Interviewer: What is the target?

Designer: A bacterial protein of the DUF739 family, possibly just one domain of it. The site is a largely helical surface with adjoining loop residues.

Interviewer: The target sequence is: MCEKIIFDYSKLKGKIIEKFKTQGNFAAANQLSDRSMSLKLNNGIGLSQEEILKWCKLLDIEISDIPVYFFIQKVSKTKLSREDT

The starting binder, an antibody Fv, is: VH: QVQLQQSGAEVKKPGESLKISCEASGYSSTNSWIGWVRQMPGKGLEWMGIINIGDSDTRYSPPFQGQVTITADRSITTAYLEWSSLKASDTAMYYCARSIYSIYDKESIPWGQGTLVTVSS VL: DIQMTQSPDSLAVSLGERATINCESSQTVLFPQLNLNALAWYQQKPGQPPKLLISWADKRASGVPDRFSGSGSGTSFTLTISSLQAEDVAVYYCQQYLTSPKTFGQGTRLEIK

In silico complex, binder last:
Amino acid sequence: MCEKIIFDYSKLKGKIIEKFKTQGNFAAANQLSDRSMSLKLNNGIGLSQEEILKWCKLLDIEISDIPVYFFIQKVSKTKLSREDT
Amino acid sequence: QVQLQQSGAEVKKPGESLKISCEASGYSSTNSWIGWVRQMPGKGLEWMGIINIGDSDTRYSPPFQGQVTITADRSITTAYLEWSSLKASDTAMYYCARSIYSIYDKESIPWGQGTLVTVSS
Amino acid sequence: DIQMTQSPDSLAVSLGERATINCESSQTVLFPQLNLNALAWYQQKPGQPPKLLISWADKRASGVPDRFSGSGSGTSFTLTISSLQAEDVAVYYCQQYLTSPKTFGQGTRLEIK
């Protein structure tokens, strides 16, 4: 299995709570189940380009701040996925 | 639908103060970022800065840092552009506008109608 | 800061002909994590606010006729009007919004030849 990129969504989760008080409220605003929202925020499924931009609008996130909320890496390490070059 | 309504044209003398407004009508509490753009007579568009109406987080383009003040009143969803002492070189059209967020469809980005500021003796 | 340079400064094109306006950025405007170019095109007619034509380099905004198209990537972008109409006489601006300060090109004036 190749290295999987895992994102640190701590700041995003904090923004969700600030604006919507709960992840459940935010899931409802996106017409998503609590399970789907949890999977997205726990790196179980990815976010699309459209979702990221929609979430920025809902969460009041300026476009230039996208990397800080969505793309801070928690590099997933496995014993077998080492690139030499 | 979100609409941006700006305050009316101003005729001022150098040294006077001025505060012009941009009110978001039909606005919910979702996205609160409003930008300001200057257009000097016969010239192009210049991005001045942006403010979050909700928490007043404000960012300036370097030429405008310290030359104008961008503020907001969250209770009436209004952003402001303010001069403490106007100069003749402040004569321009001033627009407010919202950010681009959609990638797929026919969303229009609302711009205010503009506020003409004329500064002369 | 990312500087935006348009060419030409002015352009005269016959009705029904193709008009092409170019925009070069001093640095990439590609948002690599999204694989999107943060580049917009605006049309401004006299006495009016700018109107968004194209966002994300190639996405037509609401109400914009099919004759307007955007293309390009990275640092080089093109606005094309496939068959010029009389109402297309305006000044056209590109803008990057990848980083603050968000910056505009100097504008291109389009006229009927």
């Amino acid at each position: 299995m190749c290295e999987k990129i895992i994102f640190d969504y701590s700041k995003l989760k904090g923004k969700i709570i600030e604006k919507f008080k709960t992840q459940g409220n935010f899931a409802a605003a996106n017409q998503l189940s609590d399970r789907s929202m949890s999977l997205k925020l726990n790196n179980g499924i990815g976010l699309s380009q459209e979702e990221i931009l929609k979430w920025c609008k809902l969460l009041d996130i300026e476009i230039s701040d996208i990397p800080v909320y969505f793309f801070i890496q928690k590099v997933s390490k496995t014993k077998l996925s080492r690139e030499d070059t | 639908q979100v609409q941006l309504q700006q305050s009316g044209a101003e005729v001022k003398k150098p040294g006077e103060s001025l505060k012009i407004s941009c009110e978001a009508s039909g606005y919910s509490s979702t996205n609160s970022w409003i930008g300001w753009v200057r257009q000097m007579p016969g010239k192009g568009l210049e991005w001045m800065g942006i403010i979050n109406i909700g928490d007043s987080d404000t960012r300036y383009s370097p030429p405008f840092q310290g030359q104008v003040t961008i503020t907001a009143d969250r209770s009436i969803t209004t952003a402001y552009l303010e001069w403490s002492s106007l100069k003749a070189s402040d004569t321009a059209m001033y627009y407010c506008a919202r950010s681009i967020y959609s990638i797929y469809d026919k969303e229009s980005i609302p711009w205010g109608q503009g506020t003409l500021v004329t500064v002369s003796s | 800061d990312i500087q935006m340079t348009q060419s030409p400064d002015s352009l005269a094109v016959s009705l029904g002909e193709r008009a092409t306006i170019n925009c070069e950025s001093s640095q990439t405007v590609l948002f690599p994590q999204l694989n999107l170019n943060a580049l917009a095109w605006y049309q401004q007619k006299p006495g009016q606010p700018p109107k968004l034509l194209i966002s994300w380099a190639d996405k037509r905004a609401s109400g914009v006729p099919d004759r307007f198209s955007g293309s390009g990537s990275g640092t080089s972008f093109t606005l094309t009007i496939s068959s010029l109409q009389a109402e297309d006489v305006a000044v056209y601006y590109c803008q990057q919004y990848l980083t603050s300060p968000k910056t505009f090109g100097q504008g291109t004036r389009l006229e009927i030849k």

How should we read the results?

Designer: Every structure and effect here is computed, not measured. Numbering runs sequentially along each chain, and residue numbers without a chain label are the target's. Each design is compared with the baseline, the best so far.

Interviewer: Take heavy-chain R59->L/I103->L/Y104->M with light-chain F31->S. The arginine pairs with E62 and D65, the isoleucine touches Q49, E50 and L53, the tyrosine E50, and the phenylalanine I63, I66 and P67. True or false: predicted binding weakens.

Designer: True, greatly. The model finds no reliable pose, so contacts cannot explain it. Losing salt bridges and aromatic packing together may be too much.

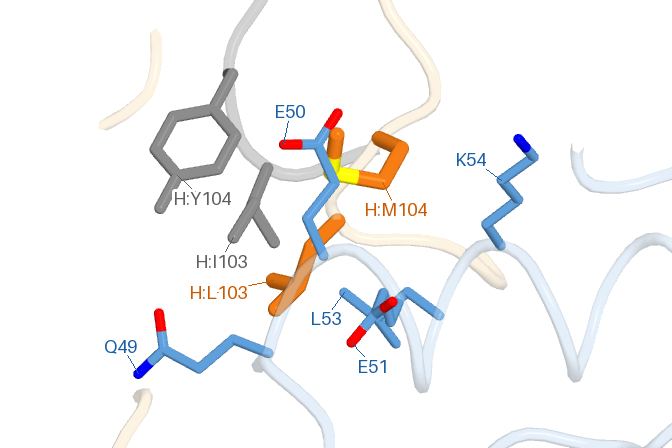
Heavy-chain I103->L/Y104->M overlaid on the earlier pose near Q49, E50 and L53, with old side chains gray, new ones orange and target residues blue. Throughout, dashed lines are the polar contacts of just the one model drawn; some don't hold up in repeat predictions, and the text doesn't count them.

Interviewer: Consider heavy-chain T58->A/S99->P/E107->D with light-chain A38->V. The serine grazes E62, the glutamate pairs with K57, and the others make no lasting contact. Does predicted binding rise?

Designer: Yes, and this becomes the baseline. The K57 salt bridge goes, but heavy-chain D105 now rests against K57, light-chain F31 reaches F71, and the valine brushes I63. Proline may steady heavy-chain CDR3, though no replacement is isolated.

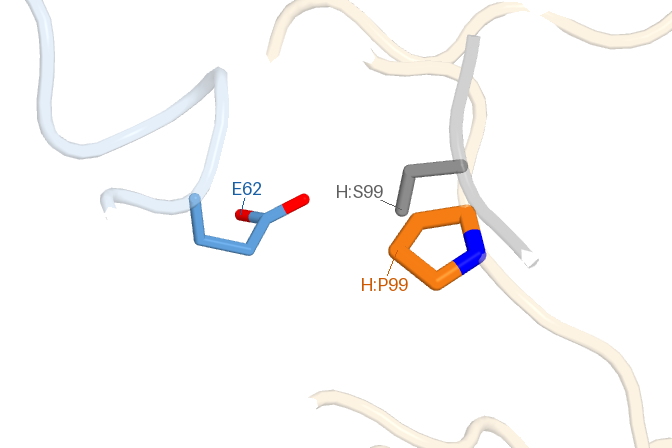
Heavy-chain S99->P beside E62.

Interviewer: In heavy-chain T30->V/S32->N/R59->N, the threonine lies against L58, the serine hydrogen-bonds to D60, and the arginine pairs with D65. Would that help or hurt?

Designer: It is predicted to hurt. Valine only skims K57. The D60 bonds survive at heavy-chain N32, but nothing replaces the D65 salt bridge, a plausible cost.

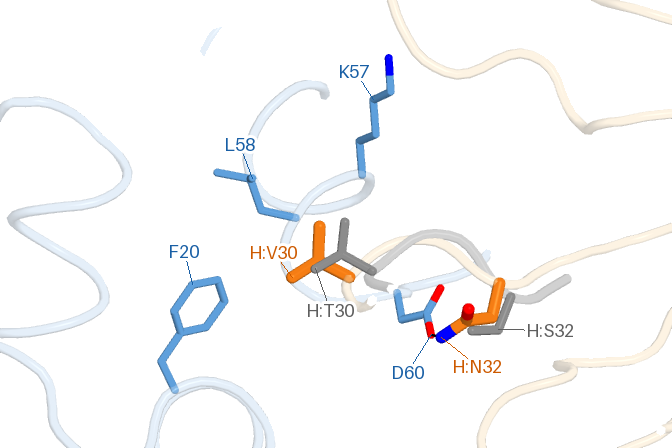
Heavy-chain T30->V/S32->N near K57, L58 and D60.

Interviewer: Now heavy-chain D55->S/I103->K/S108->P. The aspartate sits near E18, the isoleucine brushes Q49 and L53, and the serine has no stable contact. True or false: modelled binding drops.

Designer: False; it improves greatly, making this the baseline. The new residues hardly touch the target, but heavy-chain Y104 gains a Q49 hydrogen bond and L53 packing. Removing repulsion between two acids may contribute, as may a stiffer loop.

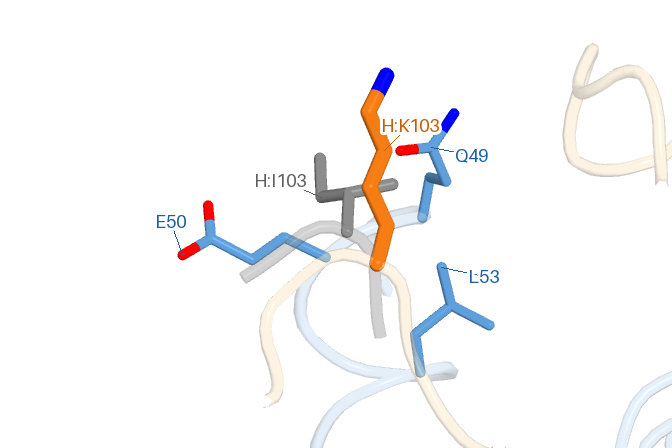
Heavy-chain I103->K near Q49, E50 and L53.

Interviewer: Take heavy-chain D107->E with light-chain F31->L/Q33->L/L36->I. The aspartate now pairs with K57. Respectively, the others touch I66, P67 and F71; F71 alone; and Q49. Does computed binding rise?

Designer: No, it falls. Glutamate misses K57, and light-chain L31 keeps only I66, although light-chain L33 adds F7. The aromatic ring probably covers this hydrophobic patch better.

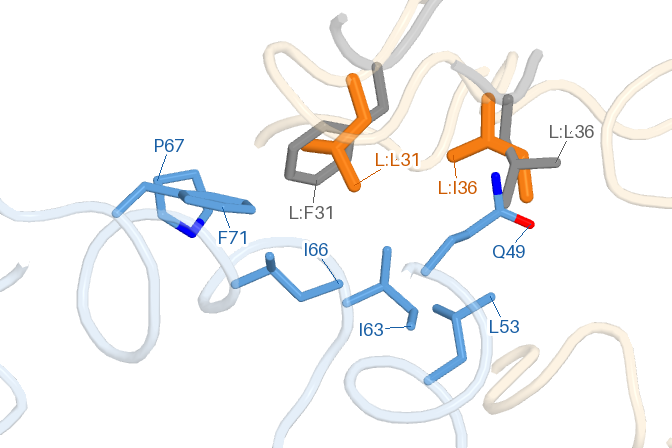
Light-chain F31->L/L36->I near Q49, I66, P67 and F71.

Interviewer: What about heavy-chain N31->L/S102->R/Y104->W with light-chain L36->I? The asparagine hydrogen-bonds to K57, the serine touches L53, the tyrosine spans Q49, E50, L53 and K54, and the leucine meets Q49. Help or hurt?

Designer: Hurt, badly, in the prediction. The K57 hydrogen bonds disappear, tryptophan keeps only E50, and arginine puts positive charge beside K57, where repulsion is likely.

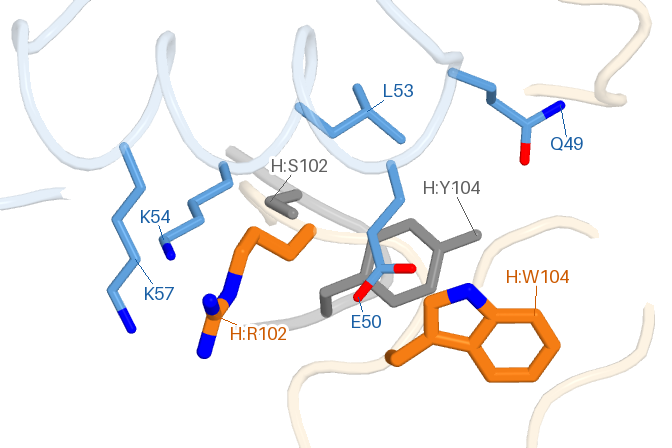
Heavy-chain S102->R/Y104->W near E50, L53, K54 and K57.

Interviewer: Consider heavy-chain N52->T with light-chain L34->F/L36->Q/L98->N. The asparagine hydrogen-bonds to D60. Light-chain L34 touches I52 and F71, its backbone bonding to Q49; the other leucines meet Q49 and graze I63 and S64, respectively. True or false: predicted binding suffers.

Designer: True, severely. Phenylalanine reaches more residues, but those hydrogen bonds to D60 and Q49 vanish. Extra bulk apparently cannot compensate.

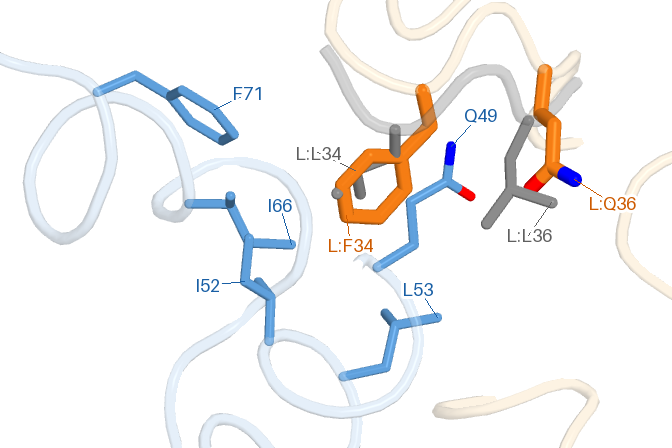
Light-chain L34->F/L36->Q near Q49, I52, L53 and F71.

Interviewer: Now heavy-chain W33->H/R59->L with light-chain S100->Y/K102->Q. Tryptophan covers D60 and E62, bonding to D60's backbone; arginine pairs with D65, serine skims S64, and lysine pairs with E62. Does modelled binding rise?

Designer: No, it plunges, with no trustworthy pose. Stripping two positive charges and a large ring from an acidic patch is a plausible cause.

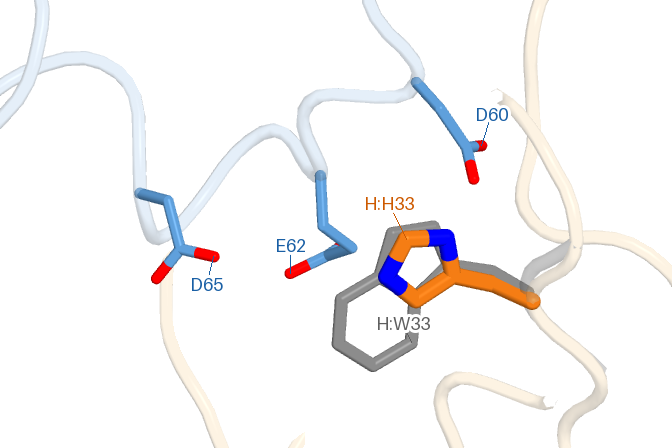
Heavy-chain W33->H overlaid on the earlier pose near D60, E62 and D65.

Interviewer: In heavy-chain N31->F/N52->D/R59->K/D105->E, the asparagines hydrogen-bond to K57 and D60 respectively, arginine pairs with D65, and aspartate with K57. Help or hurt?

Designer: It is predicted to hurt greatly. Lysine bridges E62 and D65, but K57 loses those hydrogen bonds and both salt bridges. The new aspartate also abandons D60, as expected of like charges.

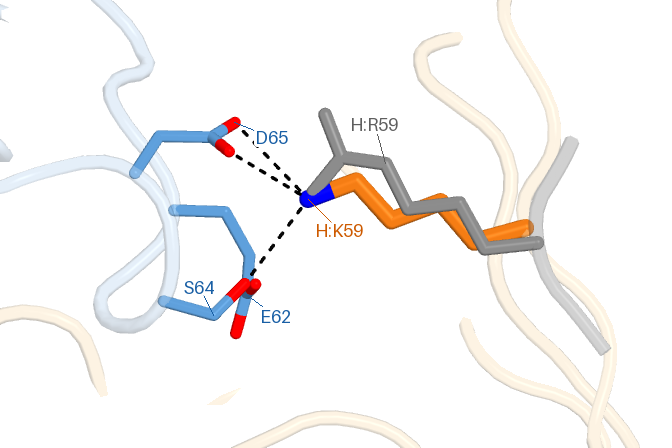
Heavy-chain R59->K near E62, S64 and D65.

Interviewer: Take heavy-chain S32->N/D105->G with light-chain L36->P/S100->K. The heavy-chain serine's backbone bonds to D60, aspartate pairs with K57, leucine touches Q49, and the light-chain serine grazes S64. True or false: computed binding declines.

Designer: True, steeply. Lysine gains salt bridges to E62 and D65, but glycine leaves K57 and several D60 contacts go. Glycine and proline may also alter their loops' shapes.

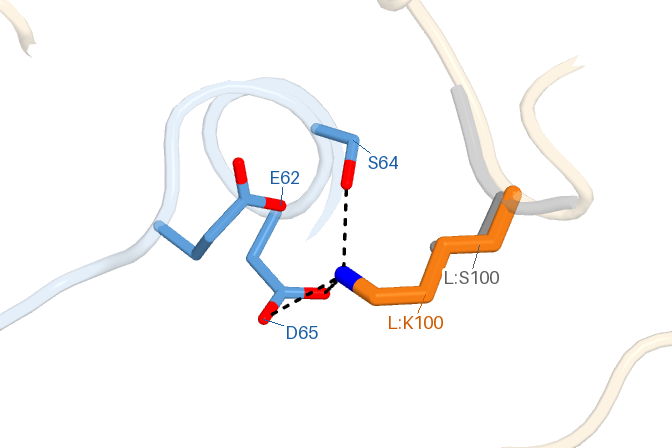
Light-chain S100->K near E62, S64 and D65, with the old binder overlaid on the new pose.

Interviewer: Consider heavy-chain I100->Y/Y101->H with light-chain L34->T/L36->F. Isoleucine brushes I63, while tyrosine lies against K57, D60 and I61, hydrogen-bonding to D60. Both leucines touch Q49, the first also I52 and F71. Does predicted binding rise?

Designer: No, it falls sharply. The new tyrosine and phenylalanine add packing, but histidine disengages and threonine loses I52 and the Q49 backbone bond. Those losses probably dominate.

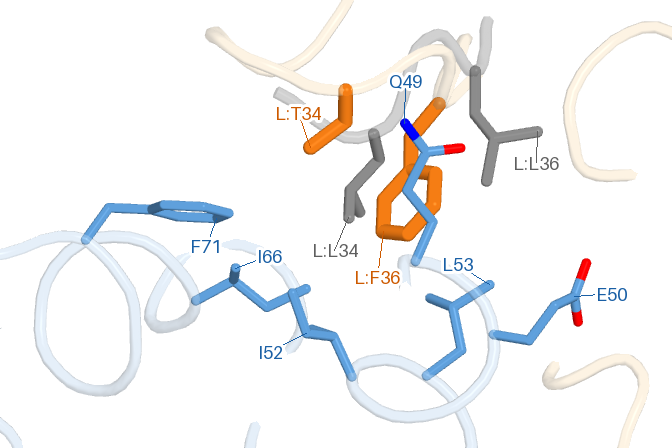
Light-chain L34->T/L36->F near Q49, I52, L53 and F71.

Interviewer: Now heavy-chain R59->S/Y104->K with light-chain F31->E/S100->R. Arginine pairs with D65, tyrosine spans Q49, E50, L53 and K54, phenylalanine covers I66, P67 and F71, and serine skims S64. Help or hurt?

Designer: Hurt, the model says. Lysine pairs with E50 and the new arginine with E62 and D65, but glutamate keeps only F71. Charge probably suits that hydrophobic patch poorly.

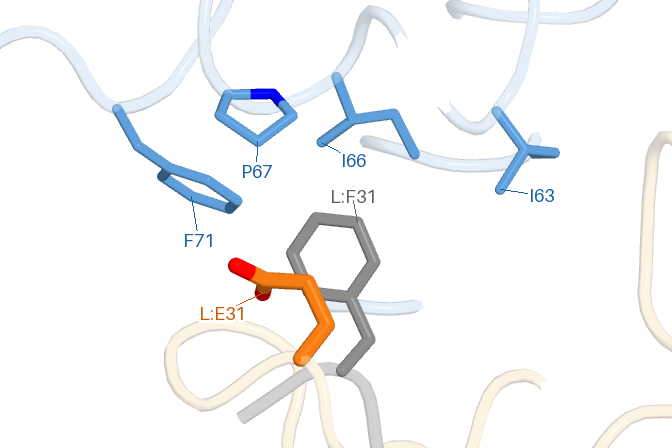
Light-chain F31->E near I66, P67 and F71.

Interviewer: What about heavy-chain N31->S/D105->P with light-chain F31->L? Asparagine and aspartate hold K57, and phenylalanine covers I66, P67 and F71. True or false: predicted binding weakens.

Designer: True. Serine merely grazes K57 and D60, proline makes no lasting contact, and leucine again keeps only I66. Lost ring packing may matter, though it isn't isolated.

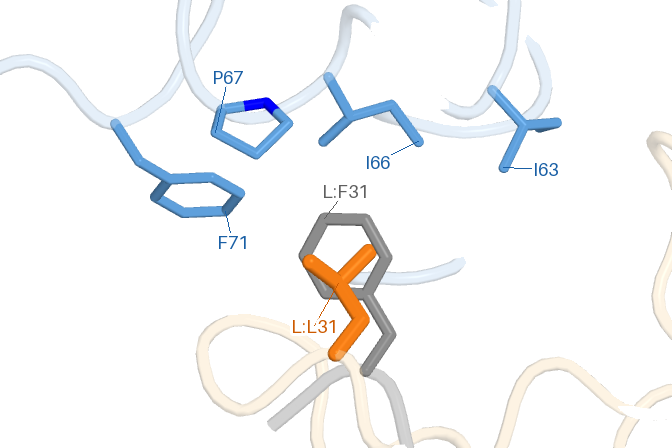
Light-chain F31->L near I66, P67 and F71.

Interviewer: Take heavy-chain N31->T/R59->L/Y101->R with light-chain S100->R. Asparagine bonds to K57, arginine pairs with D65, tyrosine contacts K57, D60 and I61, and serine brushes S64. Does modelled binding rise?

Designer: No, it stays about level, and the baseline stands. Heavy-chain R101 makes little contact, but threonine bonds to D60, light-chain R100 bridges E62 and D65, and nearby backbone bonds to S64. These gains may offset the losses.

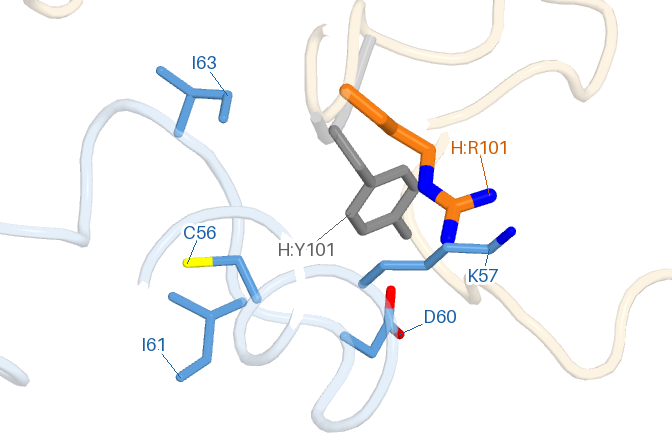
Heavy-chain Y101->R near K57, D60, I61 and I63.

Interviewer: Consider heavy-chain Y101->N with light-chain L36->F/L98->D. Tyrosine contacts K57, D60 and I61, the first leucine meets Q49, and the second grazes I63 and S64. Help or hurt?

Designer: It is expected to hurt greatly. Asparagine only skims K57 and I63, phenylalanine shifts to L53, and heavy-chain Y104 loses its Q49 bond. The tyrosine's loss seems largely uncompensated here.

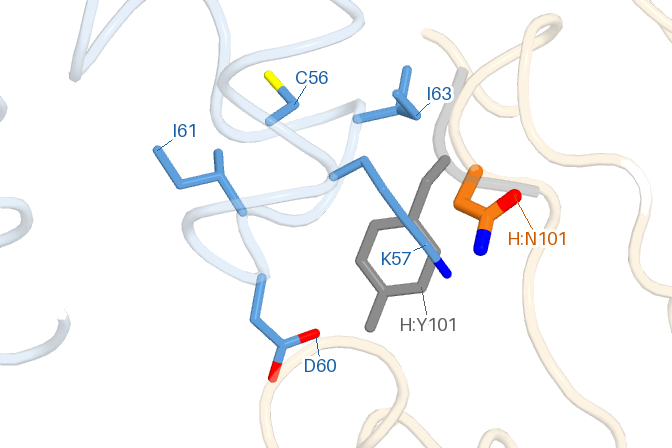
Heavy-chain Y101->N near K57, D60, I61 and I63.

Interviewer: Now heavy-chain N31->R/W33->R/Y101->D with light-chain L34->V. Asparagine bonds to K57, both aromatics to D60, and leucine touches Q49, I52 and F71. True or false: computed binding drops.

Designer: True, drastically, and no dependable pose emerges. Arginine near K57 and aspartate near D60 could both be repelled, but that is conjecture.

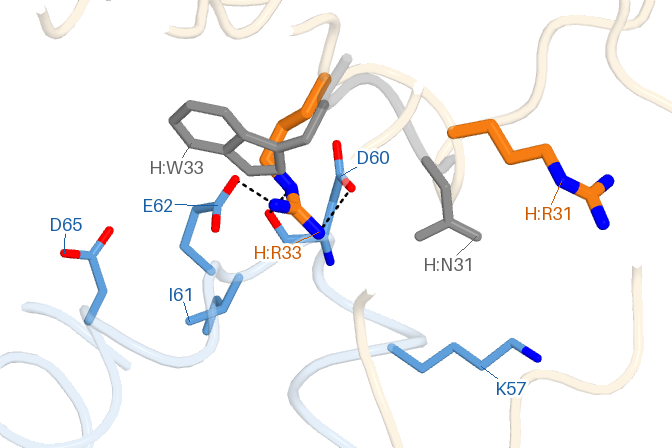
Heavy-chain N31->R/W33->R overlaid on the earlier pose near K57, D60 and E62.

Interviewer: In heavy-chain N31->S/Y104->D/D105->K, asparagine and aspartate hold K57, while tyrosine spans Q49, E50, L53 and K54. Does predicted binding rise?

Designer: No, it is roughly unchanged, so the baseline stays. The new residues scarcely touch the target, though heavy-chain I50 gains E62 and heavy-chain K103 gains L53. The contacts don't explain this tolerance.

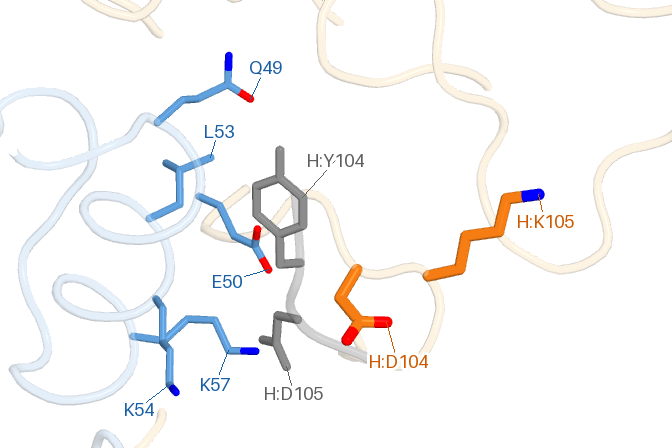
Heavy-chain Y104->D/D105->K near E50, L53, K54 and K57.

Interviewer: Take heavy-chain S32->G/I100->F with light-chain F31->Y/Y97->A. Serine's backbone bonds to D60, isoleucine grazes I63, phenylalanine covers I66, P67 and F71, and tyrosine rests on I63. Help or hurt?

Designer: Hurt, heavily, by prediction. The new tyrosine bonds to I63's backbone but leaves F71, and alanine hardly reaches I63. Glycine, heavy-chain N52 and heavy-chain Y101 all lack bonds to D60, suggesting that network has loosened.

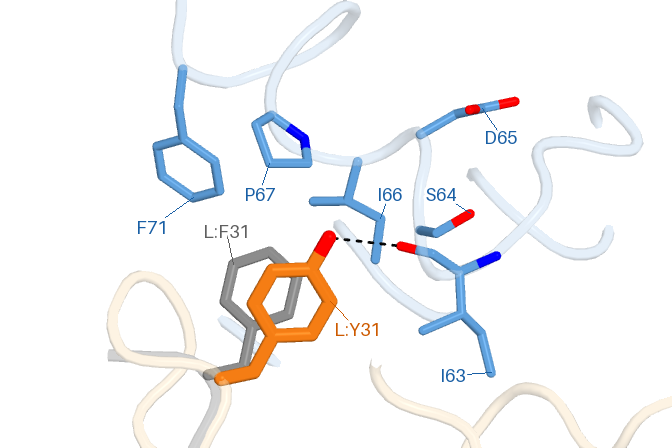
Light-chain F31->Y near I63, I66, P67 and F71.

Interviewer: Which design is best overall?

Designer: The one carrying heavy-chain D55->S/T58->A/S99->P/I103->K/E107->D/S108->P and light-chain A38->V. It has a confidently modelled interface and is predicted to bind far better than the start.

Its sequence is: VH: QVQLQQSGAEVKKPGESLKISCEASGYSSTNSWIGWVRQMPGKGLEWMGIINIGSSDARYSPPFQGQVTITADRSITTAYLEWSSLKASDTAMYYCARPIYSKYDKDPIPWGQGTLVTVSS VL: DIQMTQSPDSLAVSLGERATINCESSQTVLFPQLNLNVLAWYQQKPGQPPKLLISWADKRASGVPDRFSGSGSGTSFTLTISSLQAEDVAVYYCQQYLTSPKTFGQGTRLEIK

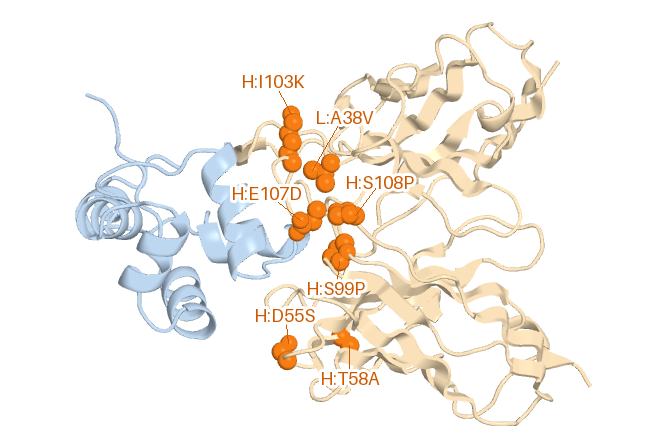
The final complex, target pale blue and binder pale orange, with changed side chains as orange spheres.

Interviewer: What does this target want from a binder?

Designer: The predictions favor hydrogen bonds to D60, supplied by heavy-chain S32, W33, N52 and Y101, with the rings adding packing. E62 and D65 suit positive partners: light-chain K102 and heavy-chain R59, for which light-chain R100 may sometimes substitute. The hydrophobic surface suits an aromatic light-chain F31 over I66, P67 and F71, an aliphatic light-chain L34 against I52, and light-chain Y97 on I63.

K57 takes polar or acidic partners in heavy-chain N31, D105 and D107, and heavy-chain Y104 covers L53, although one design replaces three of these without predicted loss. The favored design also has prolines at heavy-chain 99 and 108 and no acid near E18.

The predictions argue against stripping the D60 network, shrinking or charging light-chain F31, and leaving the acidic patch unpartnered. Since replacements always come in groups, each preference is an inference, and additional contacts alone don't ensure better predicted binding.